Student: The surface this nanobody covers on the bacterial UPF0102 protein ENM20_04105 spans a stretch of strands, the end of a helix and the loop that follows it.

The target sequence is: MSPKTSSFARGRDAEERAAEYLERLGYRIIGRNVRVGRLGEIDLVAYDGEVLVFIEVKARSSKRFGLPEDALTLRKQRRLLEVARAYLSLSGLEGIVCRFDVIALELGAQPPAIRLYRNAFGSEEAL

The starting nanobody is: QVQLVETGGGLVQPGGSLRLSCTASGFTYDIIFMTWYRQAPGKQRELVAVIRAPDGKTNYTDSVRGRFTISRDNTKNMVYLQMNSLKPEDTAVYYCNVNMDGSWGQGTQVTVSS

The predicted pose of the binder on its target:
């Protein structure tokens, strides 16, 4: 039977909530679930001013205060770099300053919390 | 929310021409580039052509270079694909896309057959 607050509904909402949050902060979303060939997918692509930002959305259901689970593994970081480079090449945006953000949604928090980690890895730079 | 409507497909003989059109709407972001993809039965969707919205720079997959031309209506959210010298291997459903976003339209069928 359906629970009071199902994990399915929260998981489906995470990317939508992340996008809305970022828009309120002044980000201009330019793509969602961006797929680059067979290399992979980027959850959100947006501008923050003139900086192109590649955004990973992480949803977690734990009520714990664990900040380490919001970090990306080195393998995931390398994958996102590969996908971002391909995006820039195919879009003709080589040389643009870009950065990688992570946004974490705590599904079990009361009230639900969204945490933005700007520049989560690497630095703002041209790829 | 994002809506992509492809039109202009049809049945054509080898060596013929077709012009595809795409209207993009329902998005709240700037168009940076637009693309055409195609998908033949049983195959993966493949990139065909890209055009940068601001400067008009284009690129094409090798199998269509010199035969297909992507273009954009000035300041409108429309993109076109002029397909000349069509071959049976161009038979596919053709899709447009904006900014490599994850949203897709229904596509338009192109069939090249005698």
């Amino acid at each position: 039977m359906s629970p009071k607050t199902s994990s399915f509904a929260r998981g489906r909402d995470a990317e939508e909530r992340a996008a809305e949050y970022l828009e309120r902060l002044g980000y201009r979303i330019i793509g969602r679930n961006v797929r680059v060939g067979r290399l992979g997918e980027i959850d959100l692509v947006a501008y923050d001013g003139e900086v192109l930002v590649f955004i990973e959305v992480k949803a977690r259901s734990s009520k714990r205060f664990g900040l380490p689970e919001d970090a990306l593994t080195l393998r995931k970081q390398r994958r996102l770099l590969e996908v971002a480079r391909a995006y820039l090449s195919l879009s003709g945006l080589e040389g643009i300053v870009c950065r990688f953000d992570v946004i974490a949604l705590e599904l079990g928090a009361q009230p639900p919390a969204i945490r933005l980690y700007r520049n989560a890895f690497g630095s703002e730079e041209a790829l | 929310q994002v809506q992509l409507v492809e039109t202009g497909g049809g049945l054509v003989q080898p060596g013929g021409s077709l012009r595809l059109s795409c209207t993009a709407s329902g998005f709240t972001y700037d168009i940076i580039f637009m693309t055409w993809y195609r998908q033949a039965p049983g195959k993966q969707r493949e990139l065909v052509a890209v055009i940068r919205a601001p400067d008009g720079k284009t690129n094409y997959t090798d199998s269509v270079r010199g035969r297909f031309t992507i273009s954009r209506d000035n300041t409108k959210n429309m993109v076109y694909l002029q397909m000349n010298s069509l071959k049976p291997e161009d038979t596919a459903v053709y899709y447009c896309n904006v900014n490599m976003d994850g949203s897709w339209g229904q596509g338009t069928q192109v069939t090249v057959s005698s």

How do they meet?

Tutor: All structures and outcomes here are computed, not measured, with each effect coming from a comparison of predicted interfaces. Numbering runs sequentially along each chain, without an antibody scheme.

In the binder's CDR1, Y29 rests on target I29 and I30, D30 forms a salt bridge with target R28, and F33 lies against target Y87 and S91. In CDR2, R52 touches target G92 and hydrogen bonds to its backbone. In CDR3, M100 sits on target Y87 and L90, N99 bonds to the backbone of target I30, and D101 and G102 bond to that of target R32.

Student: Taking that as the parent sequence, what does D30G/R52K do?

Tutor: It is predicted to be harmful, and the candidate has no reliable placement. Glycine cannot keep the salt bridge to target R28, and lysine may not reproduce arginine's hydrogen bond to target G92. Either could be responsible.

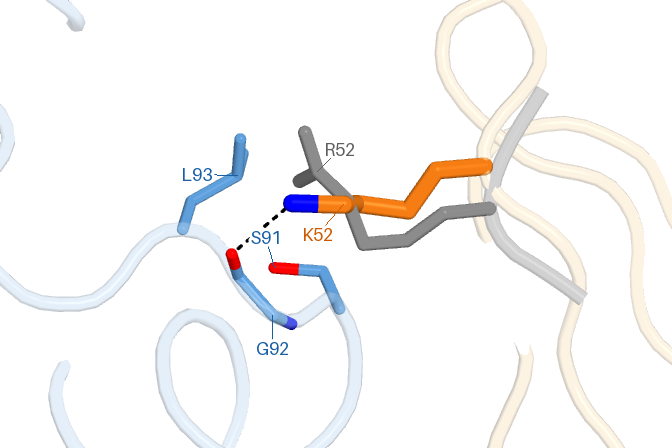
R52K near target S91, G92 and L93, with the old side chain gray, the new one orange and target residues blue. Dashes in these pictures mark polar contacts in a single prediction; the text counts only contacts that most of the models share.

Student: What about T28S/M100V?

Tutor: Predicted affinity falls sharply. Binder T28 only grazes target E23, whereas M100 covers target Y87 and L90. The new contacts are uncertain, but short, branched valine plausibly fails to reach that hydrophobic patch.

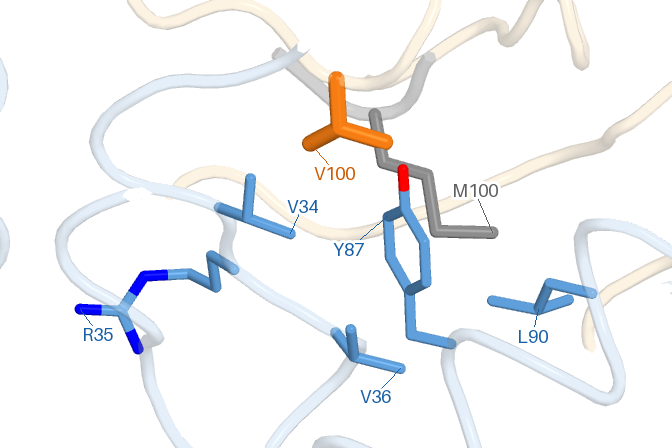
M100V beside target V34, R35, V36, Y87 and L90.

Student: And F33Y/R52H?

Tutor: The calculation strongly disfavors it and leaves its docking unresolved. Tyrosine adds a hydroxyl that may fit poorly where F33 meets target Y87 and S91, while histidine may be too short to reach target G92.

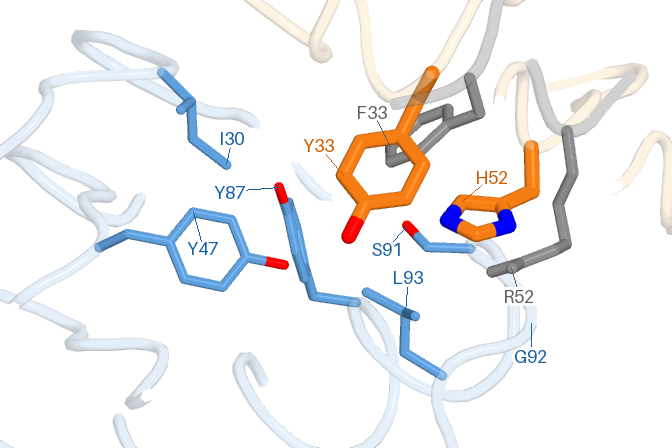
F33Y/R52H with target Y87, S91, G92 and their neighbors.

Student: How does Y29G/D30Y/I32D fare?

Tutor: It is much less likely to bind, by the model. The changes remove the ring on target I29 and I30 and the charge paired with target R28. They also put a carboxylate near target I30, Y47 and L93, where shedding water is probably costly. With no dependable structure, these remain inferences.

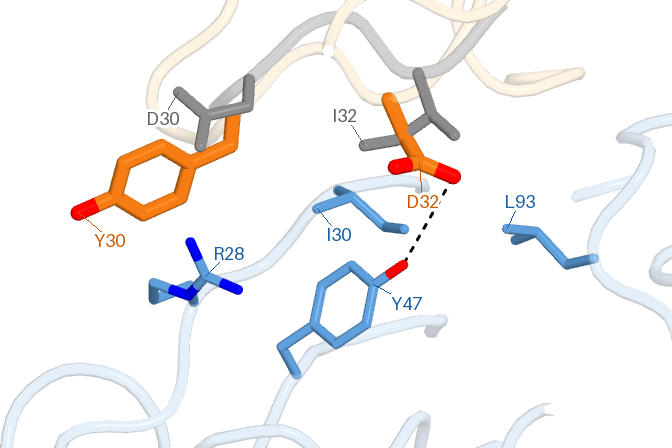
D30Y/I32D near target R28, I30, Y47 and L93.

Student: What happens with Y29E/D30K?

Tutor: This is predicted to be very harmful, and no clear binding mode emerges. Glutamate brings a charge toward two target isoleucines, and lysine may turn the attraction to target R28 into repulsion.

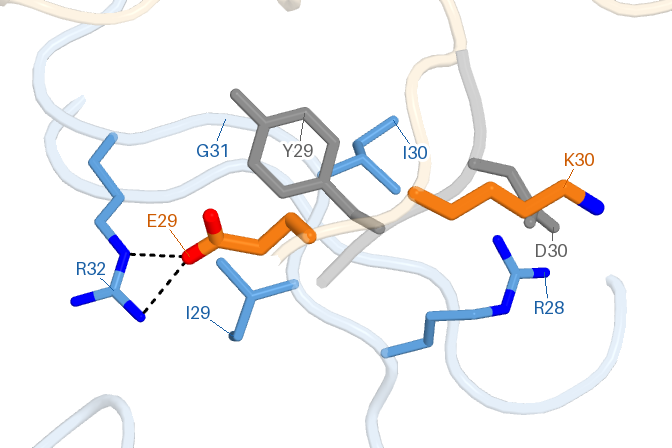
Y29E/D30K along target R28 through R32.

Student: And I32W/R52M?

Tutor: It is predicted to bind far more weakly, in no definite orientation. Binder I32 lightly brushes target I30, Y47 and L93, and tryptophan may overfill that space. Methionine cannot donate arginine's hydrogen bond to target G92.

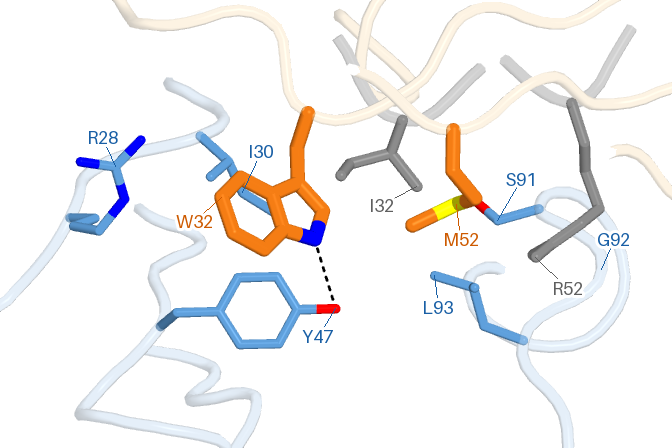
I32W/R52M with target I30, Y47, G92, L93 and nearby residues.

Student: What does Y29F/K57R give?

Tutor: Predicted affinity falls. Phenylalanine still lies on target I30 but loses target I29, while binder position 57 has no consistent contact as lysine or arginine. The missing hydroxyl may matter, though the pair does not isolate it.

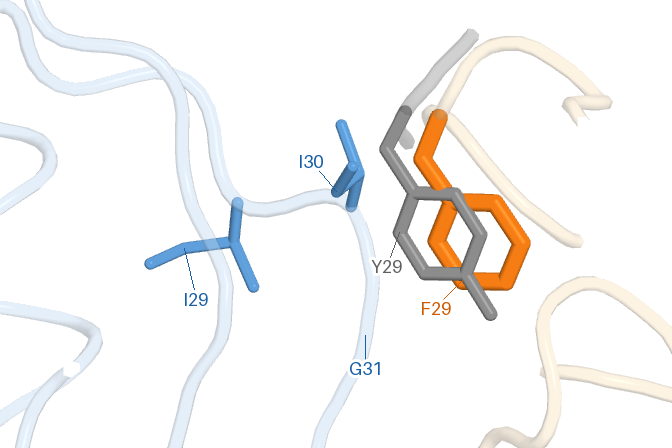
Y29F beside target I29, I30 and G31.

Student: How about I32V/G102S?

Tutor: It is strongly disfavored by the calculation, with no trustworthy complex. Valine trims a residue that touches the target only lightly. G102 pairs backbone to backbone with target R32, and a side chain there might disturb the geometry glycine allows.

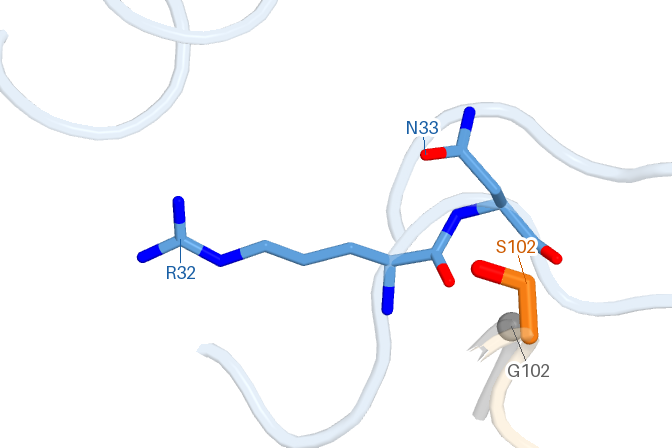
G102S laid onto the parent's pose, near target R32 and N33.

Student: And I32L/G102D, at the same positions?

Tutor: That candidate is also much less likely to bind, by the model, and its contacts cannot be read reliably. Leucine reshapes the side chain near target I30, Y47 and L93. Aspartate may strain the backbone pairing with target R32, despite the arginines nearby.

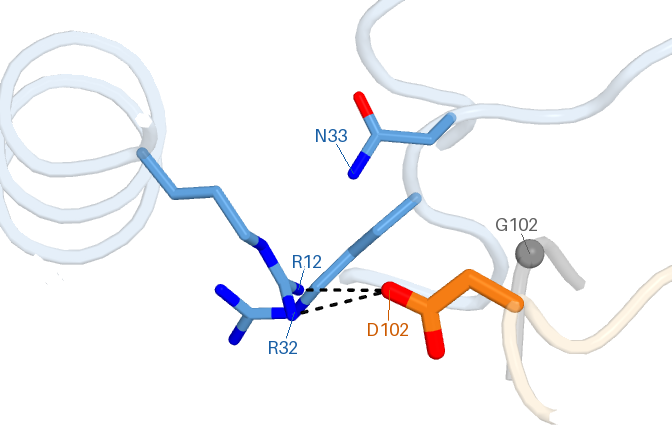
G102D near target R12, R32 and N33.

Student: What is the result for Y29L/F33Q?

Tutor: Predicted affinity drops steeply. Two aromatic contacts are replaced together, one on target I29 and I30, the other on target Y87 and S91. No settled arrangement shows which replacement is at fault.

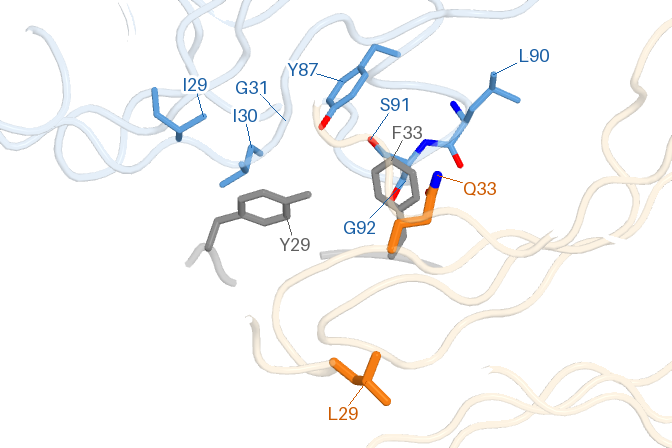
Y29L/F33Q laid onto the parent's pose, with target I29, I30, Y87 and S91.

Student: And D30T/N99Y?

Tutor: It is predicted to be very harmful, with uncertain placement. Threonine lacks the charge for target R28, and tyrosine is probably too bulky where asparagine bonds to the backbone of target I30.

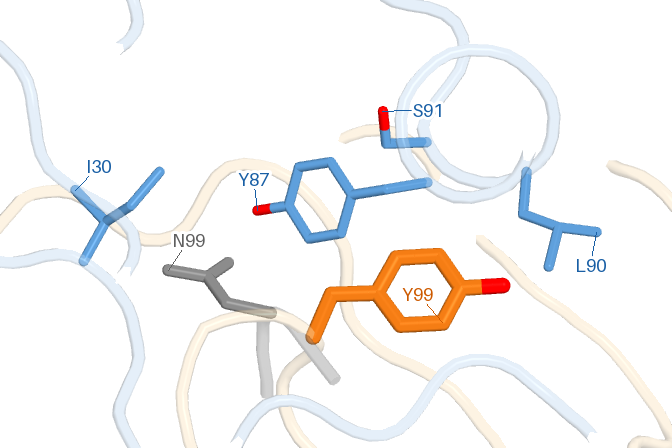
N99Y laid onto the parent's pose, near target I30, Y87, L90 and S91.

Student: What about R52Y/G102T?

Tutor: It is predicted to bind much more weakly, without a convincing fit. Both original residues bond to target backbone, R52 at G92 and G102 at R32. A rigid ring and a branched side chain may each upset those bonds.

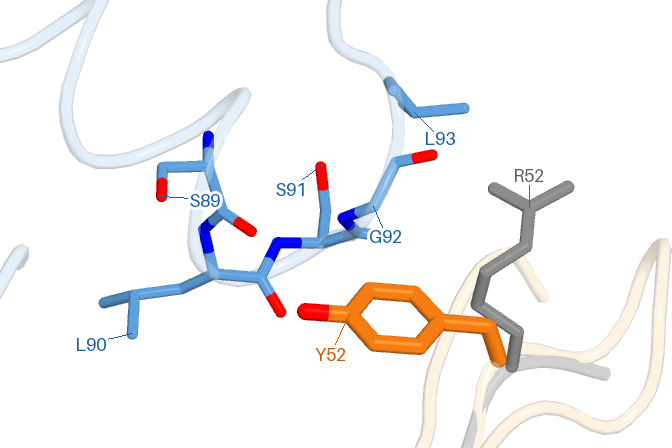
R52Y laid onto the parent's pose, beside target S89 through L93.

Student: How does F33A/P54G fare?

Tutor: Predicted affinity rises, and this becomes the parent sequence. Alanine gives up the contact with target Y87 and S91, but binder I32 now settles against target S91. Position 54 makes no regular contact before or after. Removing the ring may let CDR1 approach more closely, or glycine may relax CDR2.

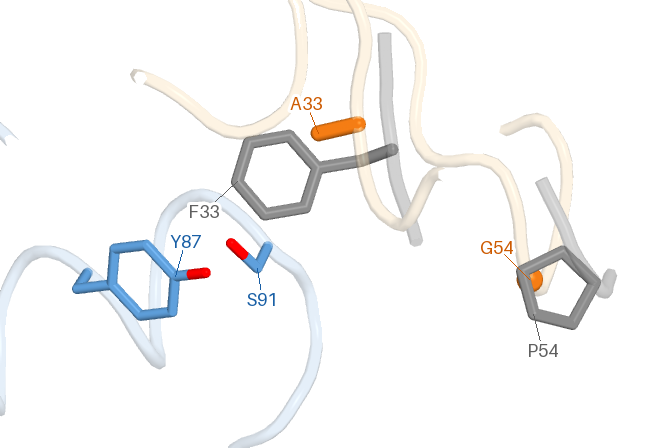
F33A/P54G with target Y87 and S91.

Student: From that parent, what does Y29K/N99P/D101T do?

Tutor: The calculation strongly disfavors it and cannot place it securely. Besides losing the ring on target I29 and I30, it alters the residues bonding to the backbone of target I30 and R32. Proline has no hydrogen bond donor and restricts the chain, so distortion of CDR3 is a plausible cause.

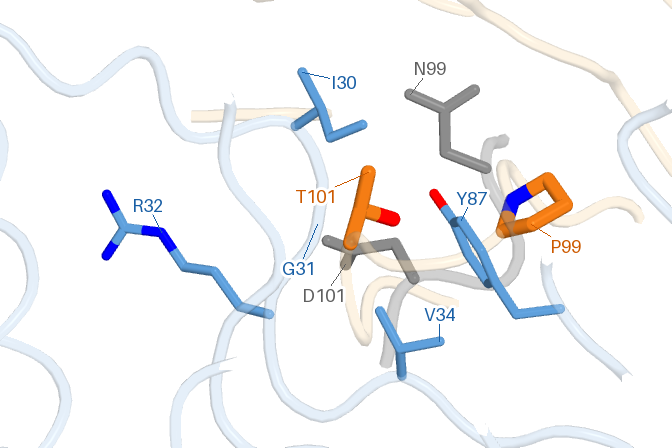
N99P/D101T laid onto the parent's pose, near target I30, R32, V34 and Y87.

Student: And Y29H/V50T?

Tutor: Predicted affinity falls a long way, and the binding geometry is unclear. Histidine replaces the tyrosine on target I29 and I30. Threonine resembles valine in shape but brings a hydroxyl to the contact with target L90, which probably prefers a nonpolar partner.

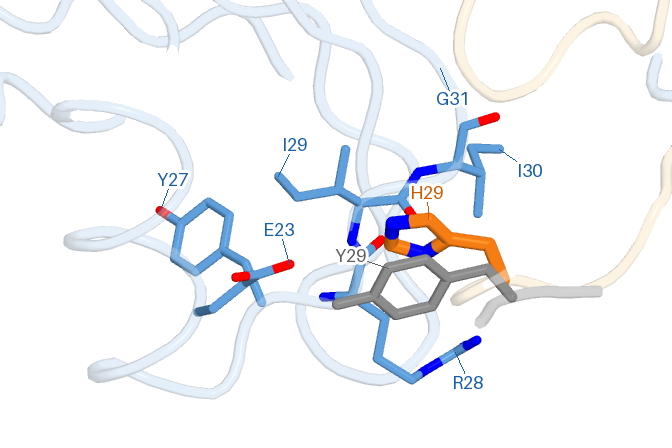
Y29H laid onto the parent's pose, near target E23 and Y27 through G31.

Student: What happens with T28A/Y29S?

Tutor: It is predicted to be helpful and is carried forward as the parent sequence. Serine exchanges tyrosine's packing for a hydrogen bond to the backbone of target I29, suggesting that this strand can accept a small polar partner. Position 28 has no lasting contact either way. Elsewhere, binder Q44 comes to rest on target R38.

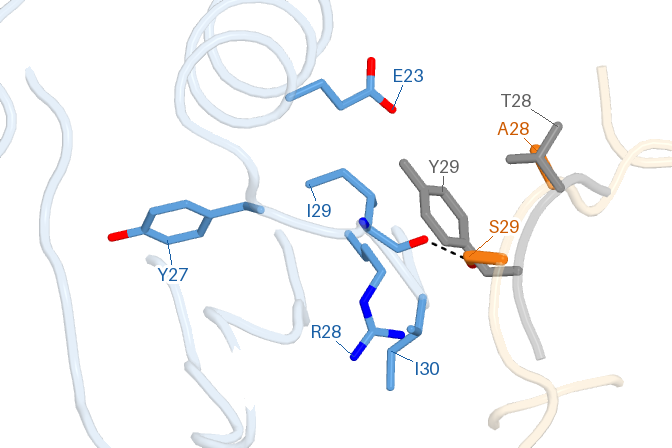
T28A/Y29S near target E23 and Y27 through I30.

Student: And S29K/I32V/A33N?

Tutor: It is predicted to bind more tightly, so all three changes enter the parent sequence. Lysine loses serine's hydrogen bond and has no steady partner. Valine keeps isoleucine's contacts with target I30, Y87, S91 and L93. Asparagine hydrogen bonds to target S91, which alanine only skims.

Binder D30 also gains contact with target I30, and R52 gains target L90 and a salt bridge to target E94, while Q44 leaves target R38. The gains seem to outweigh the losses. Since K29 and V32 are tolerated here, their earlier candidates may suffer from the accompanying CDR3 changes, although the parents differ.

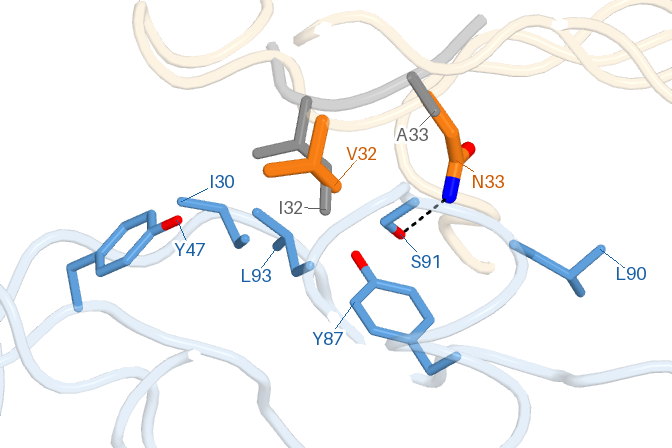
I32V/A33N among target I30, Y47, Y87, L90, S91 and L93.

Student: What does A53S/G102A give?

Tutor: It is disfavored by the calculation, so the parent sequence stays. Serine loses alanine's faint touch on target S91. A102 keeps the backbone pairing with target R32 but loses the one glycine makes with target N33 in this parent. That may be the cost, and a new bond from binder R52 to the backbone of target S89 does not appear to offset it.

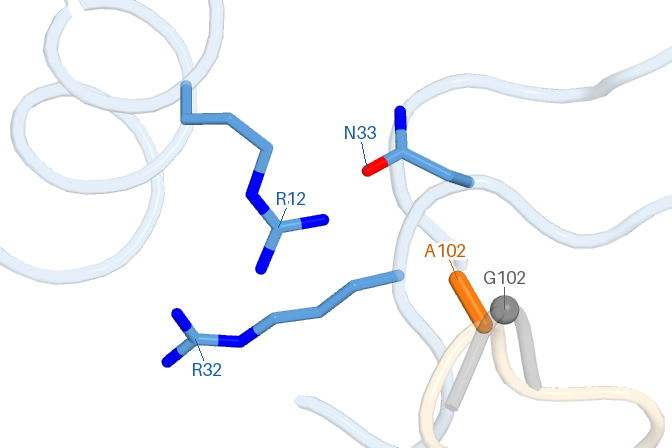
G102A near target R12, R32 and N33.

Student: Which design is best overall?

Tutor: The one carrying T28A/Y29K/I32V/F33N/P54G, which is predicted to bind far more tightly than the start and has a confidently modelled interface.

Its sequence is: QVQLVETGGGLVQPGGSLRLSCTASGFAKDIVNMTWYRQAPGKQRELVAVIRAGDGKTNYTDSVRGRFTISRDNTKNMVYLQMNSLKPEDTAVYYCNVNMDGSWGQGTQVTVSS

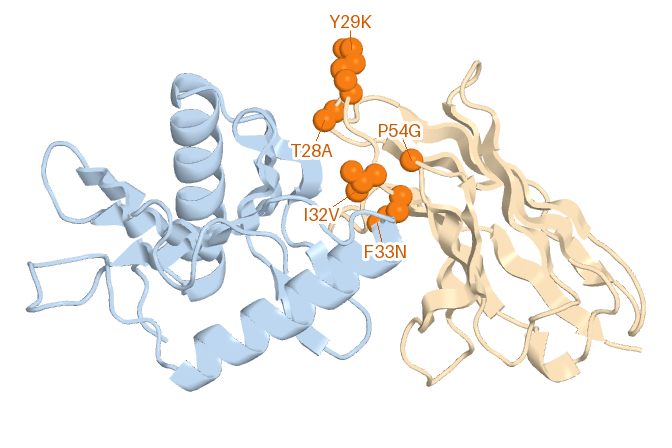
The whole final complex, with the target pale blue, the binder pale orange and side chains that differ from the start as orange spheres.

Student: So what does this target want from a binder?

Tutor: The predictions favor a CDR3 that hydrogen bonds along the target's backbone: N99 to target I30, M100 to target R35, D101 to target R32, and G102 to target R32 and N33. They also favor nonpolar side chains of matching size, with long M100 on target V36, Y87 and L90, compact V32 among target I30, Y87, S91 and L93, and V50 on target L90.

Around these, they favor acidic D30 facing target R28, R52 reaching target E94, and a modest side chain at binder position 33, such as asparagine bonding to target S91. Binder position 29 need not be aromatic.

They disfavor every candidate that replaces D30, R52 or G102, alters N99, M100 or D101, makes position 50 polar, or puts tryptophan, aspartate or leucine at position 32. Because the changes always come in groups, each single-position preference remains an inference.